The binder covered a surface made mostly of loops, with a few adjoining strand residues, on a bacterial Fe2OG dioxygenase domain-containing protein. The binder itself was a 63-residue miniprotein that presented two helices to this surface.

Target sequence: MTPPITLIGSFVSDTDRLFDDLMDSIEWDERMSSRRTASFGVAYNYSQMQYPSAPMPPPLEALCDKLRSELGFRPNNCLASHYVDGTSSMGFHSDDTAKLASGTGVGIVSLGANRHIIFRNKADSSIELSYELPAGSLLYMPGAMQREWLHAIPKTPSTGGRISLTFRLLI

Starting binder sequence: MKKISKENYKRIKFLLDDIKFDLEEIEKVLKKGDVELIKYYVDITSKDIKQNLKMILEILEEQ

The predicted pose of the binder on its target:
């Protein structure tokens, strides 16, 4: 049994420049201990964080256009998450799908250091699968899988920083 | 008796799930038996756990 994800290893090119540009321009929300965040596009009222609408930077708008071609829908929100180094992590959870447009999911573009995502099956917690998220990759999680799978980003000793760009079409 | 709003429940649950994950990571590292790796994970996860607990308590005091 495997999670019904799509993983494209070379979705974005010139990832080092994009990483540096975003690190230089984003005002990070540092309220979480495990990672920093910022939201762009339509307002994102996720239960952990509430973000007003904000202009989406041009490179992220370009990614929304590319995601439309790849996924068949154009995201209107991007949550950027900064994992400062390998000590930053994200525990097991499922994304809230209540605000997702019907038939859509969550697209994650990764920049910077390689990290792993672990999926754990909710019905059988002994089922875990790990996937690499290298710089430039796209991970797509259909909204429907959030009912059956948890996902996490574990700590990884001696690794550098990572930016996760999580794209959604919010309603 | 105070009721926890649906939003605050989700905030608290997310933080508790992070703590649980940190403890699971320590358990995995303990089985490897690498003392320096164990010290590293205990140091970083204790800081994360303390901060997550602080945030949970702050949410509860907002109610």
């Amino acid at each position: 049994m495997t999670p019904p994800i799509t993983l494209i290893g070379s979705f974005v090119s010139d990832t080092d420049r994009l990483f540096d540009d975003l690190m230089d321009s984003i005002e990070w929300d540092e309220r979480m201990s495990s990672r920093r965040t910022a939201s762009f596009g339509v307002a994102y009222n996720y239960s952990q964080m509430q973000y007003p609408s904000a202009p989406m930077p041009p490179p992220l708008e370009a990614l929304c256009d590319k995601l439309r071609s790849e996924l068949g829908f154009r995201p209107n929100n991007c949550l950027a998450s900064h994992y400062v180094d390998g000590t930053s992590s994200m525990g097991f959870h499922s994304d809230d799908t209540a605000k997702l447009a019907s038939g859509t999911g969550v697209g994650i573009v990764s920049l910077g250091a390689n990290r792993h995502i672990i999926f754990r099956n909710k019905a059988d917690s002994s089922i875990e699968l790990s996937y690499e998220l290298p710089a430039g990759s796209l991970l797509y999680m259909p909204g429907a899988m959030q009912r059956e799978w948890l996902h996490a980003i574990p700590k990884t000793p001696s690794t550098g920083g990572r930016i996760s760009l999580t794209f959604r079409l919010l309603i | 008796m105070k009721k926890i709003s649906k939003e605050n429940y989700k905030r608290i649950k997310f933080l508790l799930d992070d703590i649980k994950f940190d403890l699971e990571e320590i358990e995995k590292v303990l089985k490897k038996g690498d003392v320096e790796l164990i010290k590293y994970y205990v140091d970083i996860t204790s800081k994360d756990i303390k901060q997550n607990l602080k945030m949970i308590l702050e949410i509860l005091e907002e109610q």

All structures and effects on binding described here were computed by a predictive model, and none was measured in the laboratory.

In the starting complex, helix 1 of the binder placed F21 against target G91, F92, A152, I153 and P154, while helix 2 ran past target T87, K155, P157 and S33. Each candidate was compared with the parent sequence, meaning the best design up to that point. All substitutions were in the binder, and target residues are labelled as such.

T45->S was computed to be highly favorable. In helix 2, the threonine had rested against target K155, whereas serine, which lacks its methyl group, only grazed the lysine. Binder E25 gained a salt bridge to that lysine, and binder K28 lost one to target E128. The smaller side chain may have given the lysine room to settle among the binder's acidic groups. S45 was carried forward.

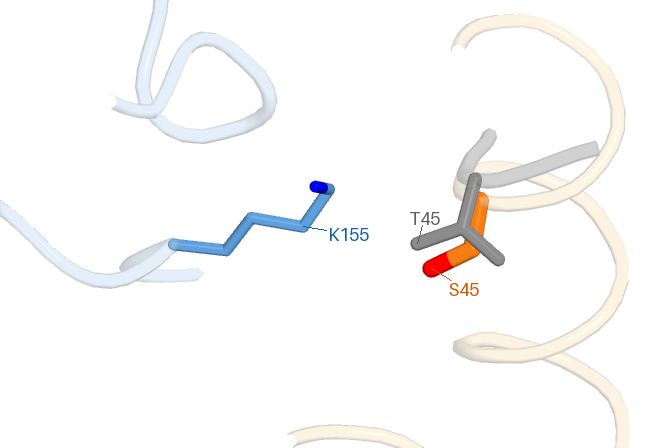
T45->S beside target K155, with the old side chain in gray, the new one in orange and the target in blue. Each close-up shows one of several predicted models, with close polar atoms joined by dashes; only those that persist from model to model count as bonds in the text.

D22->A + Y40->F + M55->S was predicted to destabilize the complex and was not retained. Alanine removed the salt bridge from position 22 to target K155, and serine gave up the methionine's contact with target R31. F40 still met target P157 and also reached target T87. The lost contacts offered a plausible explanation, but the effects of the three substitutions could not be separated.

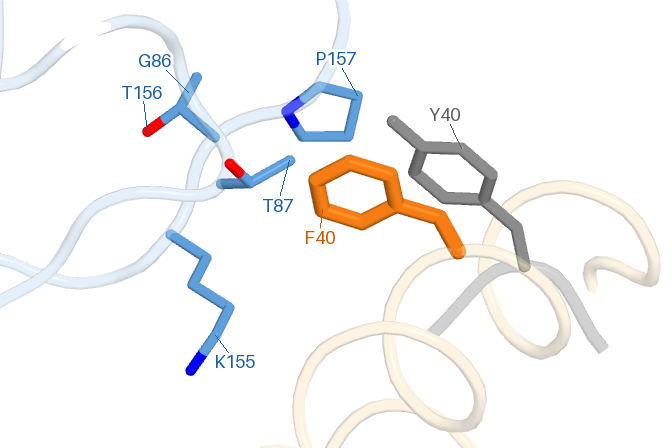
Y40->F with target G86, T87, K155, T156 and P157.

K10->Y + F21->E + D48->Q was predicted to be severely damaging. The binder could not be placed reliably on the target, so no new contacts could be assigned. In the parent sequence, K10 had only brushed target D96, but F21 had covered a largely nonpolar patch around target F92 and P154, and D48 had paired with target K155. Putting a charge on that patch while removing a salt bridge probably accounted for much of the loss.

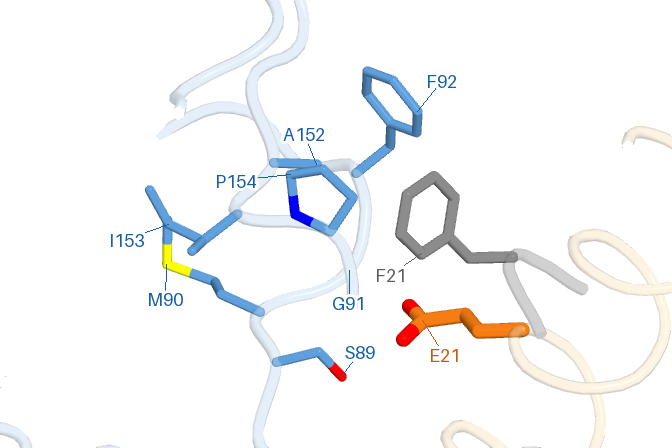
F21->E with target residues S89 to F92 and A152 to P154.

Y40->W was predicted to stabilize the complex. The tyrosine in helix 2 had leaned on target P157 alone, whereas the larger indole spread across target T87, K155, T156 and P157. Binder Y41 gained a hydrogen bond to the backbone of target K155, and binder K28 regained its salt bridge, although binder E25 lost contacts. A broad ring bridging two target loops was the likely benefit, and W40 entered the parent sequence.

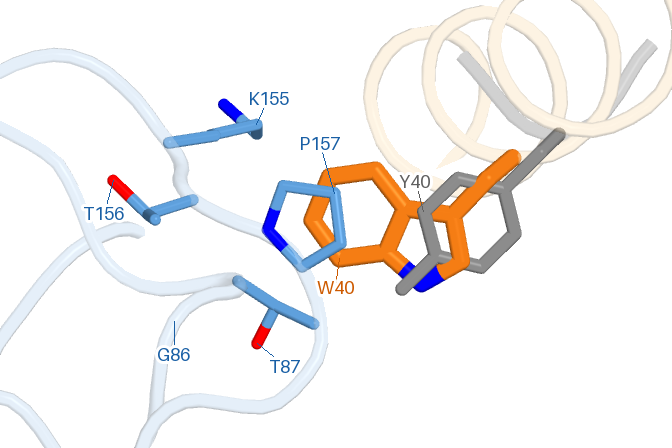
Y40->W alongside target G86, T87 and K155 to P157.

N52->L was predicted to be tolerated, with no clear change. The asparagine in helix 2 had only skimmed target S33, and leucine found no lasting partner, which suggested a peripheral position. Binder E25 renewed its contacts with target P154 and K155 without evident benefit. N52 was kept.

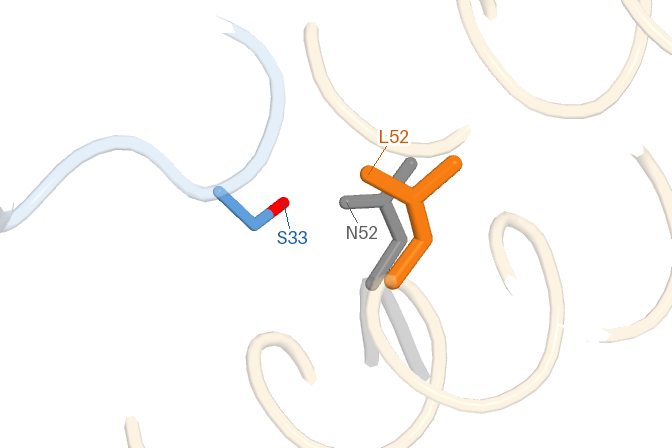
N52->L near target S33.

S45->Q was computed to be strongly unfavorable. Glutamine lay against target K155 and hydrogen-bonded to it, where serine had hardly made contact, but binder F21 lost touch with target M90 and I153. Since both threonine and glutamine fared worse than serine, space beside the lysine appeared to matter more than a direct bond to it. S45 stayed.

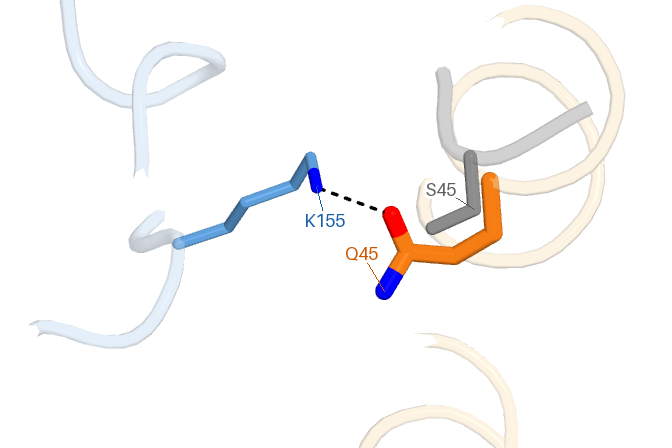
S45->Q next to target K155.

E25->I + Y41->V + D48->S was predicted to destabilize the complex greatly, and no dependable binding arrangement emerged. E25 had been only marginally in contact with target P154. Y41, however, had hydrogen-bonded to the backbone of target K155 and rested on target P157, and D48 had paired with the lysine's charge. Valine and serine are poorly equipped for these roles, so helix 2 had probably lost much of its hold on the loop. The candidate was set aside.

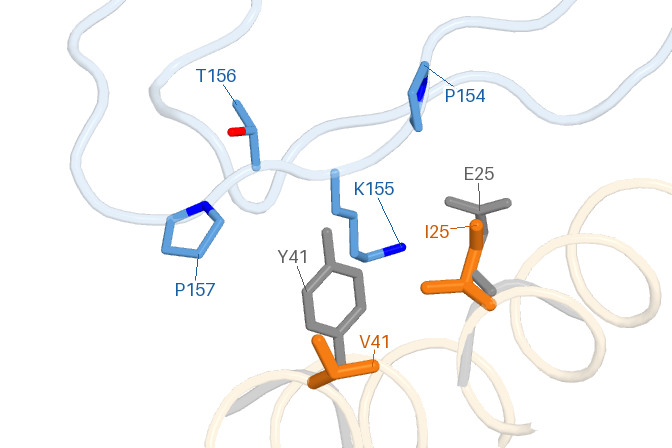
Y41->V and E25->I with target residues P154 to P157.

For W40->S, the predicted effect was very damaging. Tryptophan had spanned target T87 and K155 to P157, while serine retained only a glancing contact with the proline. No other contacts changed, which supported the inference that the large ring itself was valuable. W40 remained in place.

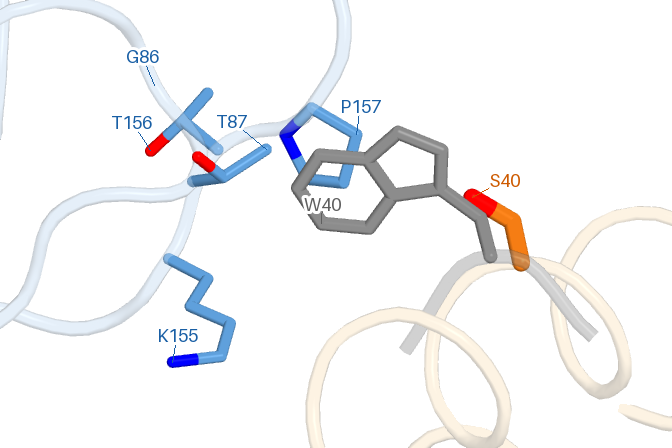
W40->S with target G86, T87, K155, T156 and P157.

D18->Q was predicted to be advantageous. Glutamine in helix 1 preserved the aspartate's hydrogen bond to the backbone of target G91 and also lay closely against that glycine, although binder F21 lost contact with target M90 and I153. A longer, neutral side chain may have suited this stretch of backbone because an amide is easier to withdraw from water than a carboxylate. Q18 joined S45 and W40 in the parent sequence.

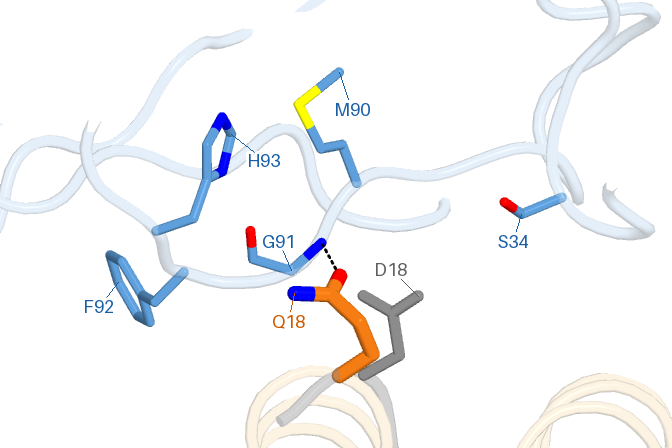
D18->Q with target S34 and M90 to H93.

L30->N + I44->A + Q63->M was computed to be roughly neutral and was not adopted. Positions 30 and 63 had no persistent target contact before or after. In helix 2, alanine still met target T87 and K155, as isoleucine had, suggesting that bulk was unnecessary there. Binder Q51 gained a hydrogen bond to the backbone of target R31, while binder D22 lost its salt bridge to target K155.

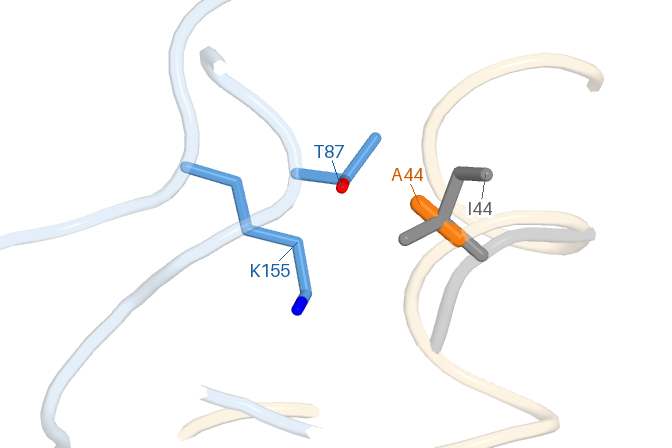
I44->A beside target T87 and K155.

The combination F21->M + Y41->F + D48->M was computed to be unfavorable. M21 reached the same target residues as the phenylalanine. F41 and M48 both lay against target K155, but the hydrogen bond from position 41 and the salt bridge from position 48 were gone. Nonpolar contact may have been a poor replacement for these interactions, although losing the ring at position 21 could also have contributed. The parent sequence was unchanged.

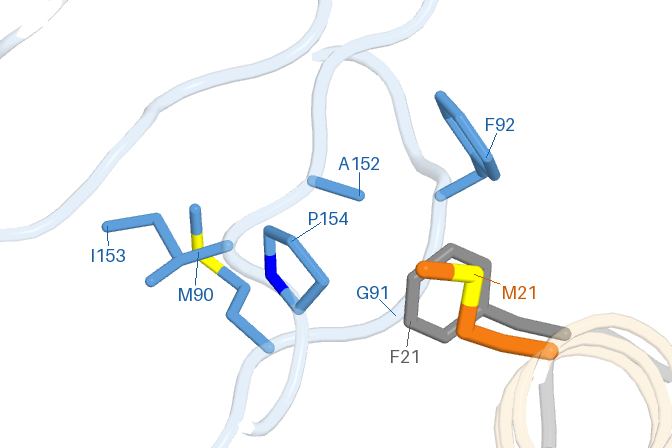
F21->M with target residues M90 to F92 and A152 to P154.

E25->W + K28->M + Y41->R was predicted to be highly damaging. W25 found contacts with target F92, I118 and P154, but binder F21 lost its own contact with that proline, possibly through competition between the rings. M28 gave up the salt bridge to target E128, and R41 lost both the backbone hydrogen bond to target K155 and the contact with target P157. Arginine also brought a positive charge close to the lysine, which no longer paired with binder D22. None of the three was kept.

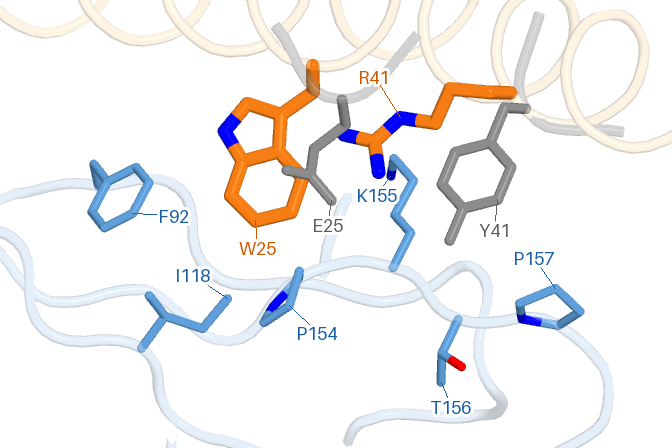
E25->W and Y41->R with target F92, I118 and P154 to P157.

Q51->S was predicted to be tolerated, leaving the parent sequence as it was. The shorter side chain in helix 2 largely withdrew from target S33, while binder D48 came against target S34 and binder M55 against target M32. These gains may have offset the loss.

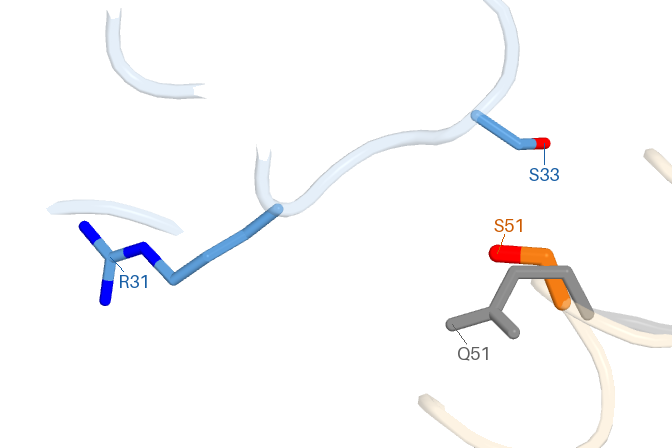
Q51->S near target R31 and S33.

F21->L was predicted to destabilize the complex markedly and was discarded. Leucine touched the same target residues, G91, F92, A152 and P154, so its partners alone did not explain the result. Elsewhere, binder F14 lost contact with target H93 and binder Q51 with target S33. A flat aromatic ring may have fitted this patch, and positioned the helices, in a way that a branched side chain could not.

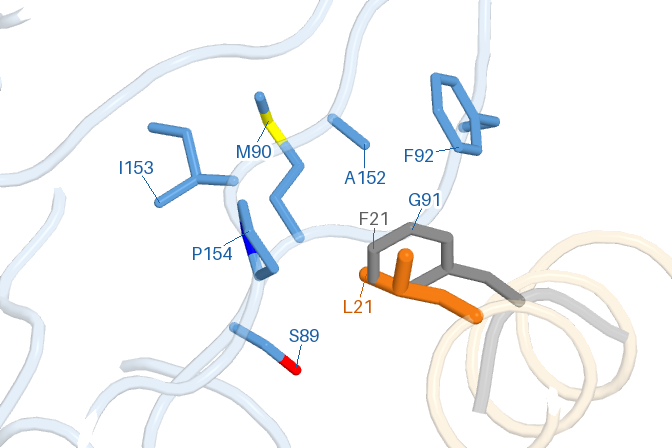
F21->L with target residues S89 to F92 and A152 to P154.

With E24->D, the computed effect was negligible. The shorter acid in helix 1 lost the salt bridge to target R120, and binder Q18 gained a hydrogen bond to the backbone of target F92. Either the salt bridge contributed little or the new bond compensated for it. E24 was retained.

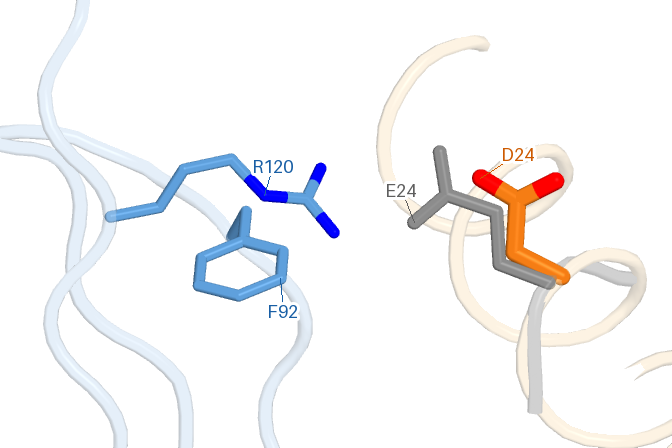
E24->D with target F92 and R120.

Q18->S + K28->H + W40->F was computed to be very unfavorable and was not carried forward. S18 no longer reached target G91, H28 lost the salt bridge to target E128, and F40 kept target T87 and P157 but relinquished target G86, K155 and T156. New interactions between binder E25 and target K155 did not make up the difference. The result agreed with the earlier preferences for Q18 and W40, without isolating either.

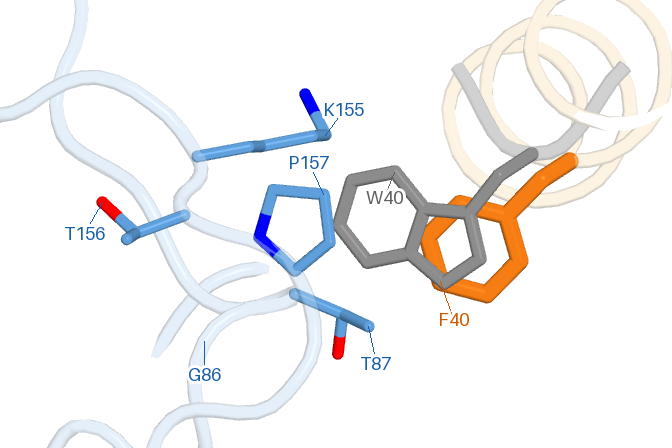
W40->F alongside target G86, T87 and K155 to P157.

K10->H was predicted to be tolerated but brought no gain, so K10 stayed. The lysine in helix 1 had made only slight contact with target S47, and histidine made none that persisted, consistent with a position at the rim of the interface.

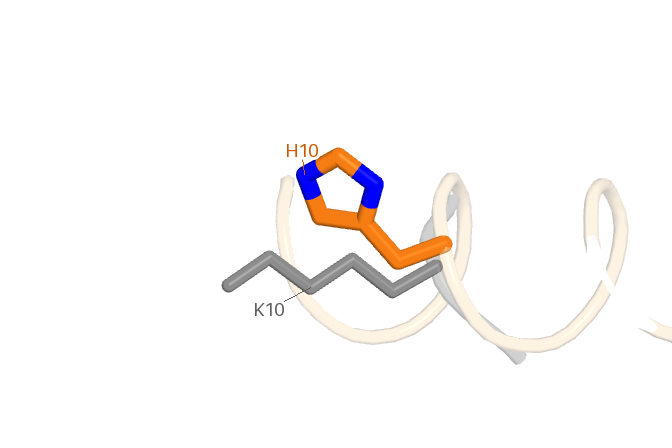
K10->H, with no target residue close enough to be drawn.

R11->K + I44->A + Q51->S was computed to be favorable. K11 settled against target Q48, which arginine had only grazed. A44 maintained contact with target T87 and K155, and S51 lightly brushed target R31 and S33. Binder D48 gained contact with target S33 and S34, and binder M55 with target M32, while binder D22 lost its salt bridge to target K155. A44 and S51 had each appeared in a neutral candidate, so the benefit could have come from K11 or from the smaller side chains jointly letting helix 2 sit closer. All three entered the parent sequence.

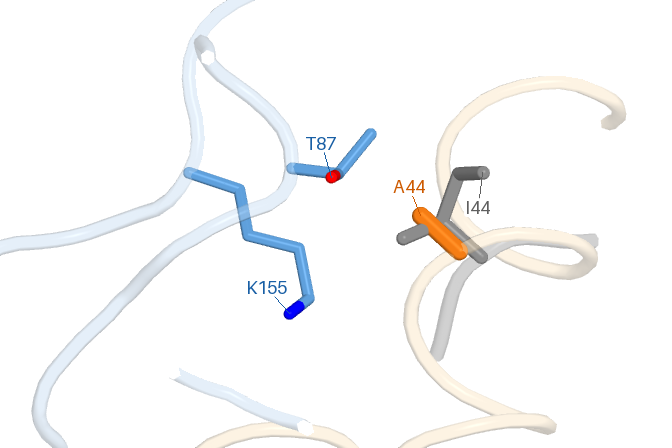
I44->A with target T87 and K155.

A44->S was computed to be essentially neutral. Serine met target T87 and K155 just as alanine had, and binder L37 gained a contact with target P157. The added hydroxyl appeared to offer no advantage, and A44 was kept.

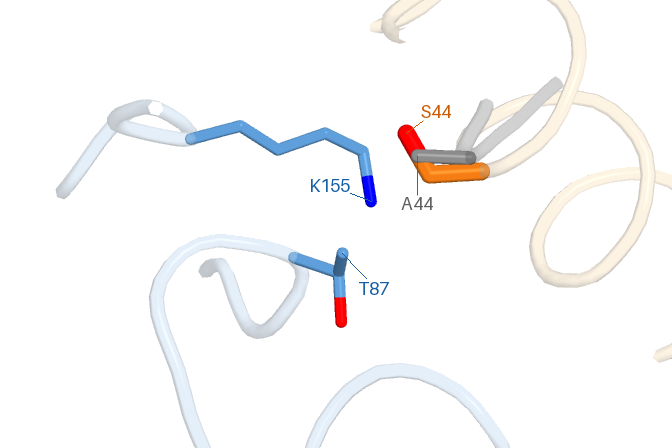
A44->S beside target T87 and K155.

The best design overall carried R11->K + D18->Q + Y40->W + I44->A + T45->S + Q51->S. Together, these substitutions were predicted to stabilize the complex greatly relative to the start, and the interface was modelled with confidence.

Final binder sequence: MKKISKENYKKIKFLLDQIKFDLEEIEKVLKKGDVELIKWYVDASSKDIKSNLKMILEILEEQ

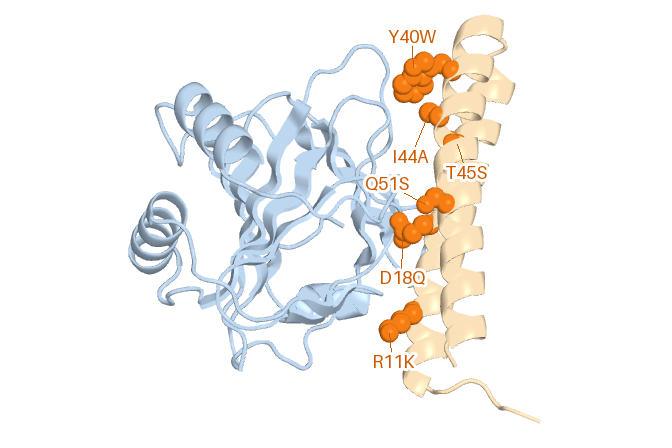
The whole final complex, with the target in pale blue, the binder in pale orange and the side chains that differ from the start as orange spheres.

Taken together, the predictions favored a binder with two aromatic anchors: phenylalanine at position 21, on target G91, F92, A152 and P154, and tryptophan at position 40, spanning target G86, T87 and K155 to P157. They also favored glutamine at position 18, against the backbone of target G91, and a small serine at position 45, beside target K155. Binder Y41 and D48 engaged that lysine's backbone and charge, respectively, and appeared worth preserving, although they were replaced only in combinations. Lysine at position 11 and small residues at positions 44 and 51 were favored as a group, while positions 10, 24 and 52 accepted the substitutions tried.

The clearest choices to avoid were leucine at position 21, serine at position 40 and glutamine at position 45. Candidates that placed a charge at position 21, or replaced Y41 or D48, were also computed to be unfavorable. Added contacts did not reliably improve predicted binding, which seemed to depend more on well-seated aromatic rings and on leaving target K155 both room and polar partners.